The target is the FKBP-type PPIase domain of FkpA, a peptidyl-prolyl cis-trans isomerase from Escherichia coli O6:H1.

Target sequence: SDTVVVNYKGTLIDGKEFDNSYTRGEPLSFRLDGVIPGWTEGLKNIKKGGKIKLVIPPELAYGKAGVPGIPPNSTLVFDVELLDVK

Starting nanobody, numbered sequentially rather than by an antibody scheme: EVQLVESGGGVVQPGGSLRLSCAASGFTLRTSIVYWYRQAAGIERELIASIIGGDIIYYVDSVKGRFTISRDNSENTMYLQMNSLRAEDTGLYYCAKGESPIYRYRSPDEYAKYWGQGTLVTVSS

None of these binders has been made or tested, and every structure and binding effect is a computed prediction.

## Trial 1: position 32

The starting nanobody is our working design, and its Ser32, in CDR1, has no steady contact with the target. Does p.Ser32Asn help or hurt?

Neither, by prediction. Asparagine only grazes target Arg24, probably too lightly to matter, so we keep serine.

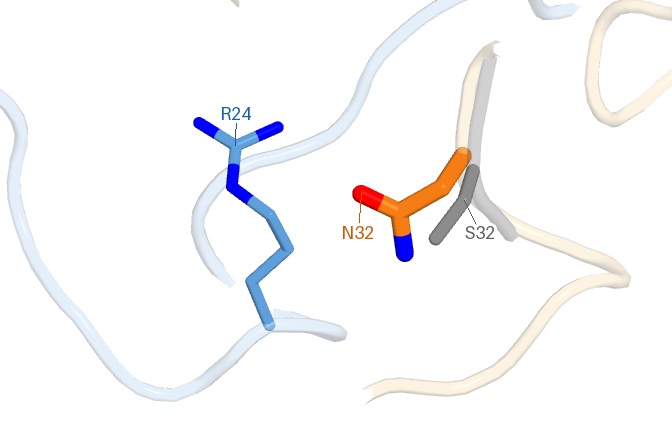
Overlaid poses show p.Ser32Asn near target Arg24, with the old side chain gray, the new one orange and the target blue. Dashes in these pictures mark polar contacts in a single prediction; the discussion ignores those that don't recur across predictions.

## Trial 2: position 58

In CDR2, Tyr58 rests against target Pro68 and Gly69. Would p.Tyr58Met leave binding unaffected?

Yes, predicted binding is essentially unchanged. Methionine only brushes target Gly69, suggesting that the ring's contacts are dispensable or offset elsewhere. Tyrosine stays.

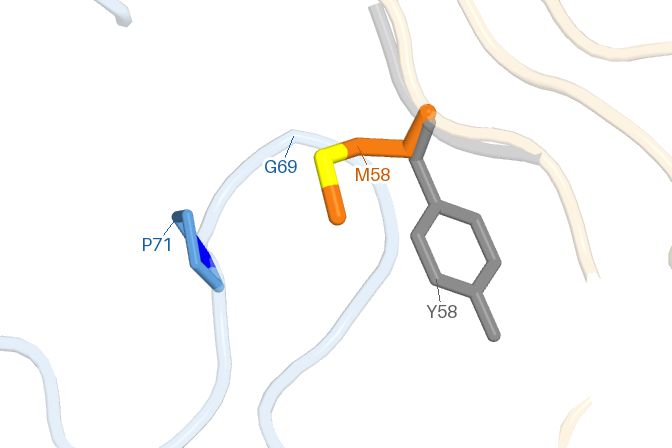
Overlaid poses show p.Tyr58Met beside target Gly69 and Pro71.

## Trial 3: position 111

Tyr111, in CDR3, lies against target Val67 and Pro68. Is p.Tyr111Arg worth pursuing?

Not for predicted binding, which stays level. Arginine touches the same pair, its hydrocarbon stem presumably standing in for the ring. We leave it aside.

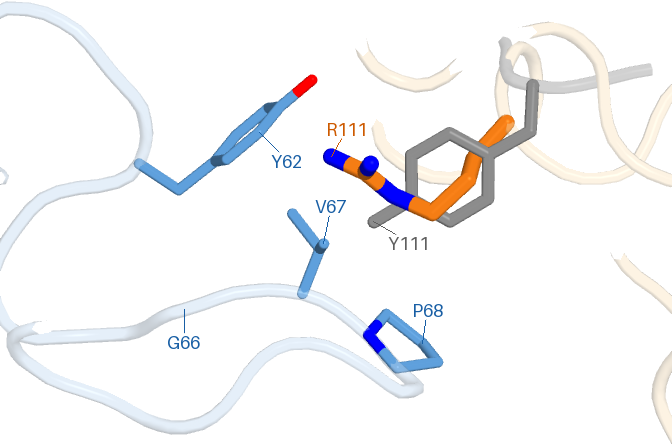
Here p.Tyr111Arg appears with target Tyr62, Val67 and Pro68.

## Trial 4: positions 56, 100 and 103

In CDR2, Ile56 touches target Glu17 and Phe18. In CDR3, Ser100 hydrogen-bonds to target Tyr8 and Asp19, while Tyr103 covers target Leu28, Phe30 and Val35. Help me check: do p.Ile56Asn, p.Ser100Phe and p.Tyr103Leu together make a better binder?

No, a poorer one is predicted, and we drop it. Its placement is too uncertain for contacts to explain why, and no single mutation can be blamed.

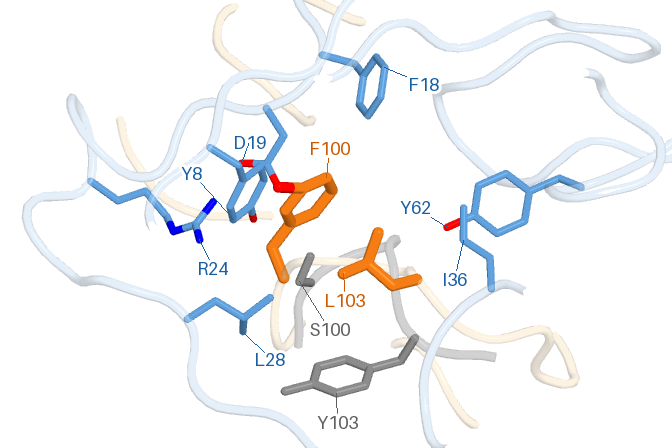
Target Tyr8, Asp19 and Leu28 are drawn with p.Tyr103Leu and p.Ser100Phe.

## Trial 5: position 111

Return to binder Tyr111, lying on target Val67 and Pro68. After p.Tyr111Asp, how well does the nanobody bind?

Less well, the prediction says, so tyrosine stays. No reliable pose emerges, but since arginine is tolerated, aspartate may lack the reach and nonpolar surface to cover this patch.

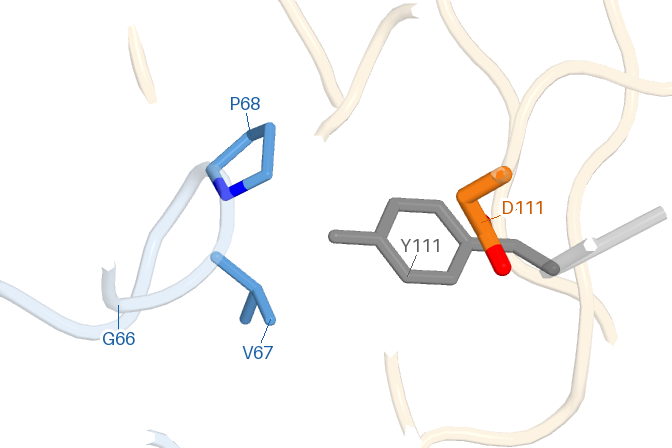
The p.Tyr111Asp site is shown with target Gly66, Val67 and Pro68.

## Trial 6: position 100

Binder Ser100 hydrogen-bonds to target Tyr8 and Asp19 and touches Leu28. True or false: p.Ser100Met would favor binding?

False; modelled binding is unaffected. Methionine gives up those bonds and leans on target Asp19, so packing may compensate for the lost polar contacts. We retain serine.

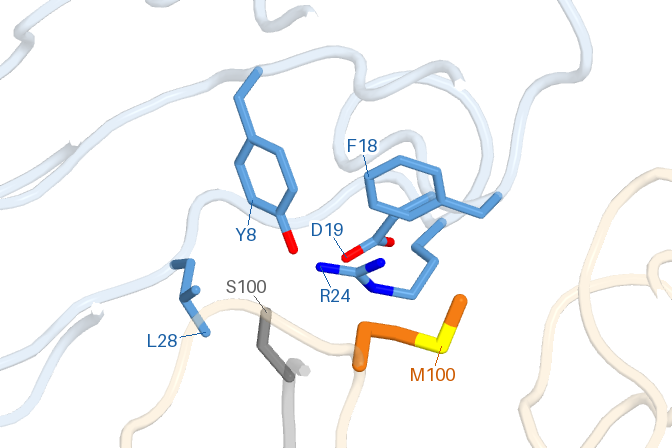
This view shows p.Ser100Met among target Tyr8, Asp19 and Leu28.

## Trial 7: position 31

Thr31, in CDR1, touches target Arg24. Does p.Thr31Trp help or hurt?

Neither, as computed. Tryptophan meets target Thr23 instead, apparently trading one surface contact for another despite its size. Threonine remains.

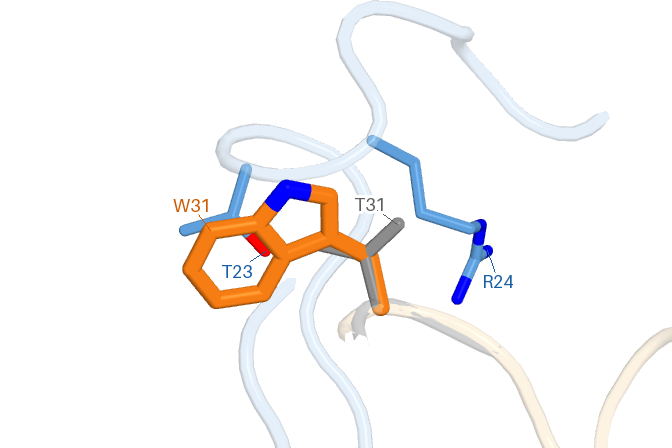
Overlaid poses show p.Thr31Trp with target Thr23 and Arg24.

## Trial 8: positions 31, 33 and 101

In CDR1, Thr31 meets target Arg24, and Ile33 skims target Asp19 and Arg24. In CDR3, Pro101 rests on target Asp19. Is it true that combining p.Thr31Trp, p.Ile33Arg and p.Pro101Lys leaves binding unaffected?

Yes, essentially, in the prediction, and none is kept. Trp31 touches target Thr23 and Arg24, and Lys101 reaches target Phe18, Val67 and Ile70. Arg33 forms a salt bridge with target Asp19 but also approaches target Arg24, where repulsion may cancel the benefit.

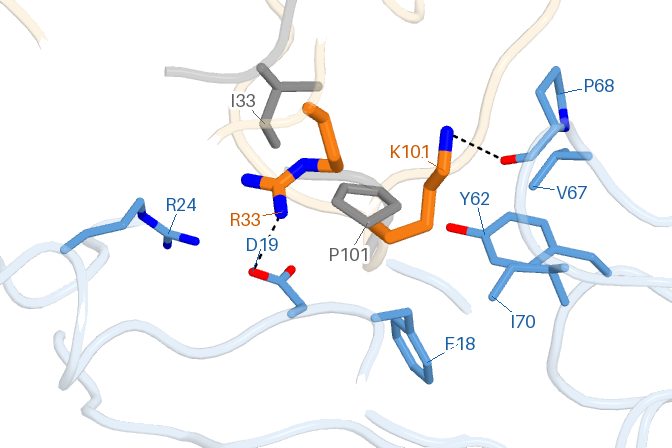
Target Phe18, Asp19, Arg24 and Ile70 appear with p.Pro101Lys and p.Ile33Arg.

## Trial 9: positions 34, 52 and 111

Val34, in CDR1, has no lasting target contact. Ile52, in CDR2, grazes target Phe18, Asp19 and Pro68, while binder Tyr111 covers target Val67 and Pro68. Is a variant with p.Val34Met, p.Ile52Leu and p.Tyr111Leu worth pursuing?

Yes, it is predicted to bind better and becomes the working design. Met34 stays off the interface, Leu52 settles against target Phe18 and Gly69, and Leu111 retains target Pro68. Binder Gly53 gains a backbone hydrogen bond with target Phe18. A closer overall fit may be responsible, but we cannot apportion the credit.

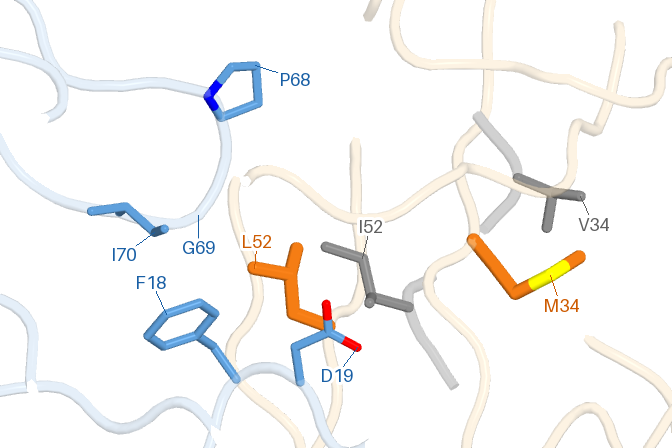
Here p.Ile52Leu and p.Val34Met appear with target Phe18, Pro68 and Gly69.

## Trial 10: positions 56, 101 and 104

Binder Ile56 now touches target Lys16, Phe18 and Gly69; binder Pro101 touches target Phe18, Asp19 and Ile70. In CDR3, Arg104 bonds to the target backbone at Gly34 and Val35. What do you think: do p.Ile56Gln, p.Pro101Gly and p.Arg104Leu together beat the working design?

No, the two are predicted to be on par, so we change nothing. The pose shifts: Leu104 enters the pocket of target Tyr8, Phe30, Trp39 and Phe78. Gln56 keeps only target Lys16, and the Gly101 backbone bonds to target Tyr8 and Asp19. This looks like an even exchange of arrangements.

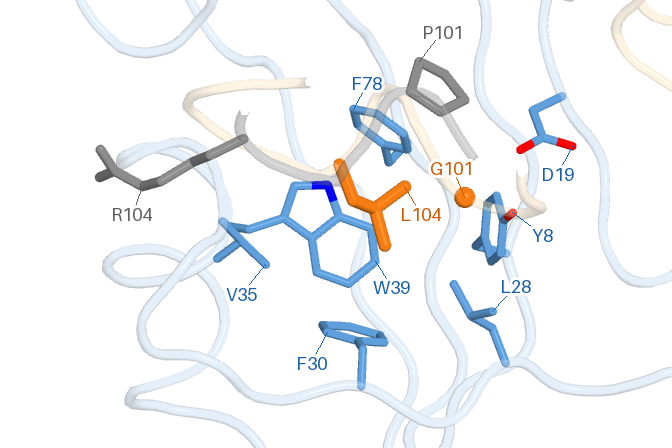
Overlaid poses show p.Arg104Leu and p.Pro101Gly with target Tyr8, Asp19, Trp39 and Phe78.

## Trial 11: position 52

Binder Leu52 sits against target Phe18 and Gly69. After p.Leu52Ile restores the original residue, how well does the nanobody bind?

About as well as before, by prediction. Isoleucine makes only glancing contacts, and binder Gly53 loses its bond to target Phe18. Neither leucine nor that bond therefore seems essential to the gain in trial 9, though Leu52 stays.

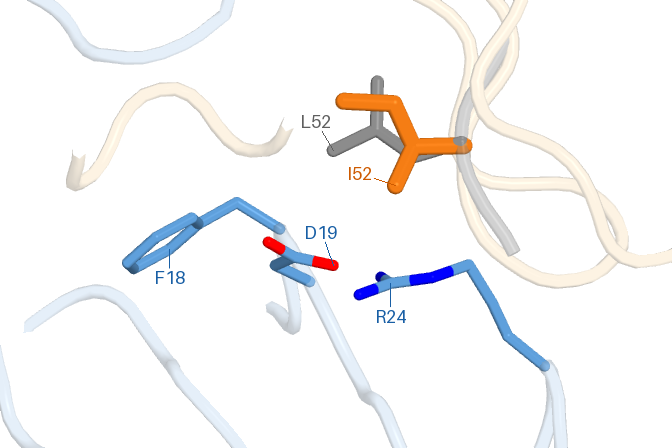
Overlaid poses show p.Leu52Ile near target Phe18, Asp19 and Arg24.

## Trial 12: positions 53, 56 and 105

In CDR2, Gly53 pairs with the backbone of target Phe18, and Ile56 meets target Lys16, Phe18 and Gly69. In CDR3, Tyr105 touches target Val67. True or false: p.Gly53Lys, p.Ile56Phe and p.Tyr105Trp together would favor binding?

False; predicted binding is far worse, and we discard them. Three larger side chains might crowd the interface, but without a trustworthy pose that remains a guess.

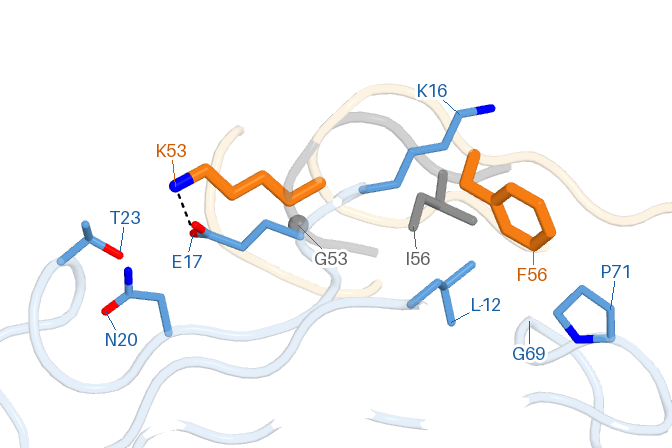
Target Leu12, Lys16, Glu17 and Gly69 are drawn with p.Ile56Phe and p.Gly53Lys.

## Trial 13: position 56

Now take binder Ile56 alone, against target Lys16, Phe18 and Gly69. Does p.Ile56Glu help or hurt?

It hurts predicted binding, so isoleucine stays. The pose is uncertain, but uncharged glutamine is tolerated within trial 10, hinting that a negative charge near target Glu17 and the nonpolar Phe18 is costly.

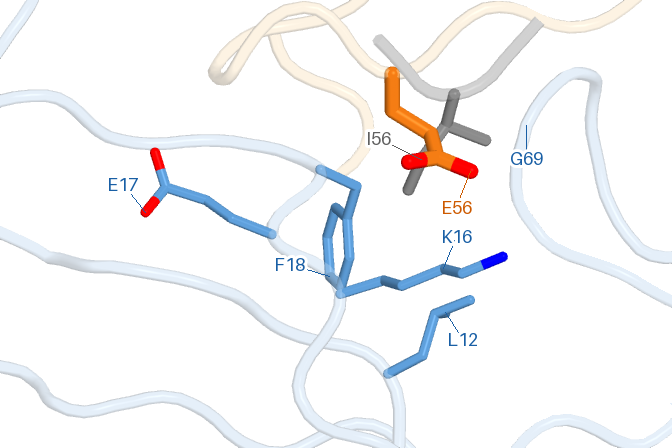
This view shows p.Ile56Glu with target Lys16, Glu17 and Phe18.

## Trial 14: position 101

Binder Pro101 contacts target Phe18, Asp19 and Ile70, and its backbone bonds to target Tyr62. Would p.Pro101Leu leave binding unaffected?

No, predicted binding rises greatly, and the mutation joins the working design. Leucine keeps that bond and nestles among target Phe18, Val67 and Ile70. A branched hydrocarbon probably fills this nonpolar patch better than proline. Lysine reaches the same residues in trial 8 without a gain, but it brings a charge and two companion mutations.

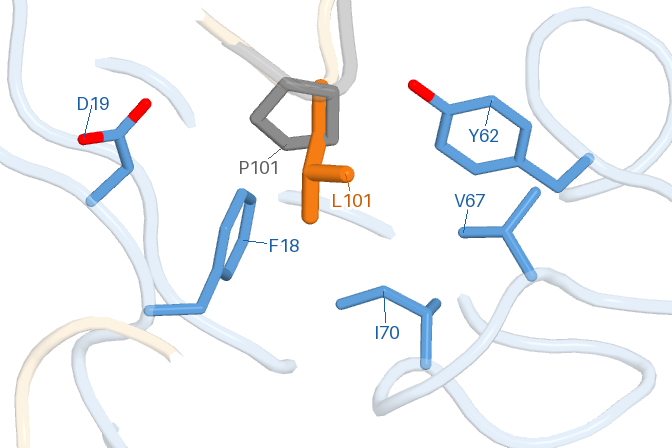
Here p.Pro101Leu appears among target Phe18, Tyr62, Val67 and Ile70.

## Trial 15: position 50

Ser50, in CDR2, lightly brushes target Pro68 and Gly69. Is p.Ser50Gln worth pursuing?

No, it is expected to bind worse, and we keep serine. Glutamine makes the same faint contacts, so they do not explain the loss.

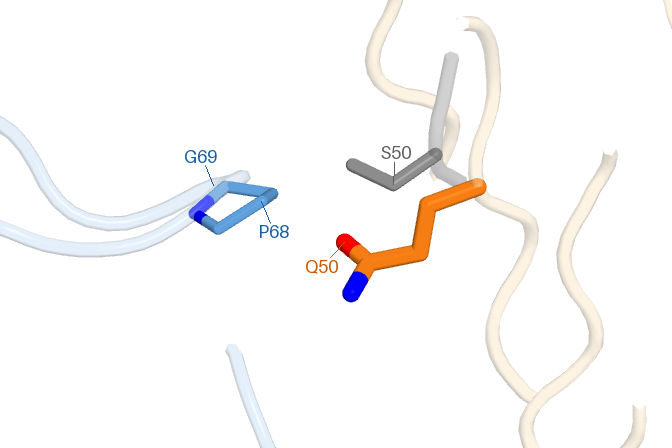
The p.Ser50Gln site is shown beside target Pro68 and Gly69.

## Trial 16: positions 30, 34 and 107

Arg30 and Met34 in CDR1, and Ser107 in CDR3, all lack steady target contacts. Check this with me: do p.Arg30Ser, p.Met34Leu and p.Ser107Arg together give a better binder than the working design?

No, the prediction puts them level. The replacements also stay clear of the target, which probably explains the tie. None is carried forward.

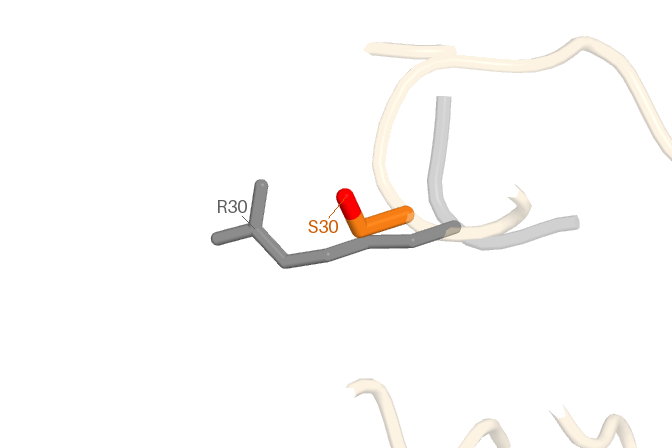
The p.Arg30Ser site has no target residue close enough to draw.

## Trial 17: position 108

Pro108, in CDR3, also makes no steady target contact. After p.Pro108Leu, how well does the nanobody bind?

Better than before, by prediction, so the working design takes it. Leucine reaches target Pro68, and binder Ser100 and Leu101 gain hydrogen bonds to target Asp19, although binder Tyr103 loses some contacts. Added nonpolar contact may help, as may freeing the loop from proline's rigid ring.

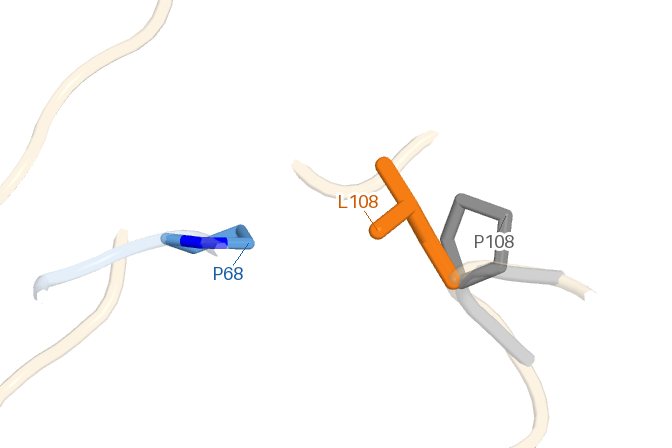
This view shows p.Pro108Leu with target Pro68.

## Trial 18: positions 102, 103 and 108

In CDR3, Ile102 sits among target Leu28, Phe30, Val35, Trp39 and Phe78. Its neighbor Tyr103 touches target Phe30 and Val35, while binder Leu108 meets target Pro68. True or false: p.Ile102Leu, p.Tyr103Met and p.Leu108Val together would favor binding?

False; modelled binding falls sharply, and we reject the set. Leu102 shifts toward target Tyr8 and Ile36, Met103 touches target Leu28 and Phe30, and Val108 loses hold of target Pro68. Binder Ser100 and Leu101 lose their bonds to target Asp19. Shape seems to matter even among hydrophobic residues, though no single mutation is isolated.

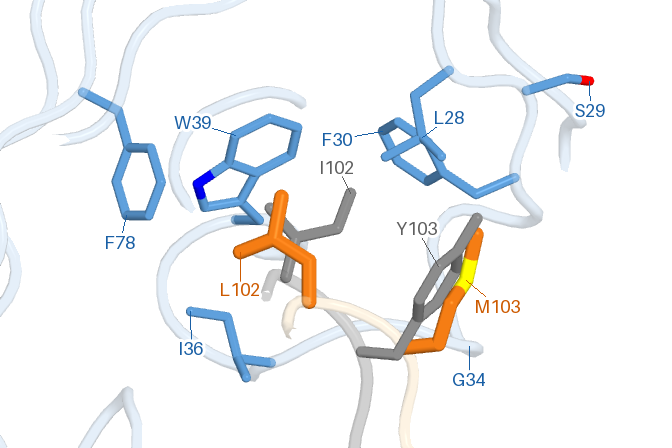
Target Leu28, Phe30, Ile36, Trp39 and Phe78 appear with p.Ile102Leu and p.Tyr103Met.

## What does this target want?

The best design comes from trial 17 and is predicted to bind far better than the start, with a confidently modelled interface. It carries p.Val34Met, p.Ile52Leu, p.Pro101Leu, p.Pro108Leu and p.Tyr111Leu.

Its sequence: EVQLVESGGGVVQPGGSLRLSCAASGFTLRTSIMYWYRQAAGIERELIASILGGDIIYYVDSVKGRFTISRDNSENTMYLQMNSLRAEDTGLYYCAKGESLIYRYRSLDELAKYWGQGTLVTVSS

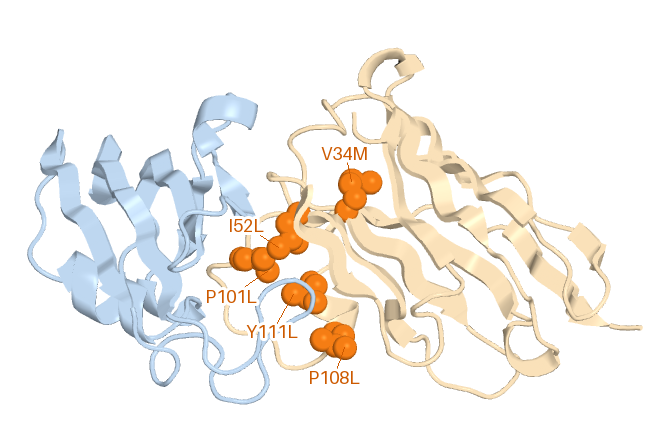
The whole complex shows the target in pale blue, the binder in pale orange and the mutated side chains as orange spheres.

The predictions favor a CDR3 that fits nonpolar side chains into and around the target's aromatic pocket. Binder Ile102 occupies it with Tyr103 alongside, while Ile102 and Arg104 hydrogen-bond to the target backbone. The clearest gains come from leucine at binder position 101, against target Phe18 and Ile70, and at position 108, against target Pro68. Binder position 111 appears to need enough hydrocarbon to reach that same proline. In CDR2, leucine or isoleucine serves at 52, and isoleucine suits 56, beside target Phe18.

The predictions disfavor glutamate at binder position 56, aspartate at 111 and glutamine at 50. They also warn against enlarging 53, 56 and 105 together, or reshaping 102, 103 and 108 together, even with side chains that remain hydrophobic.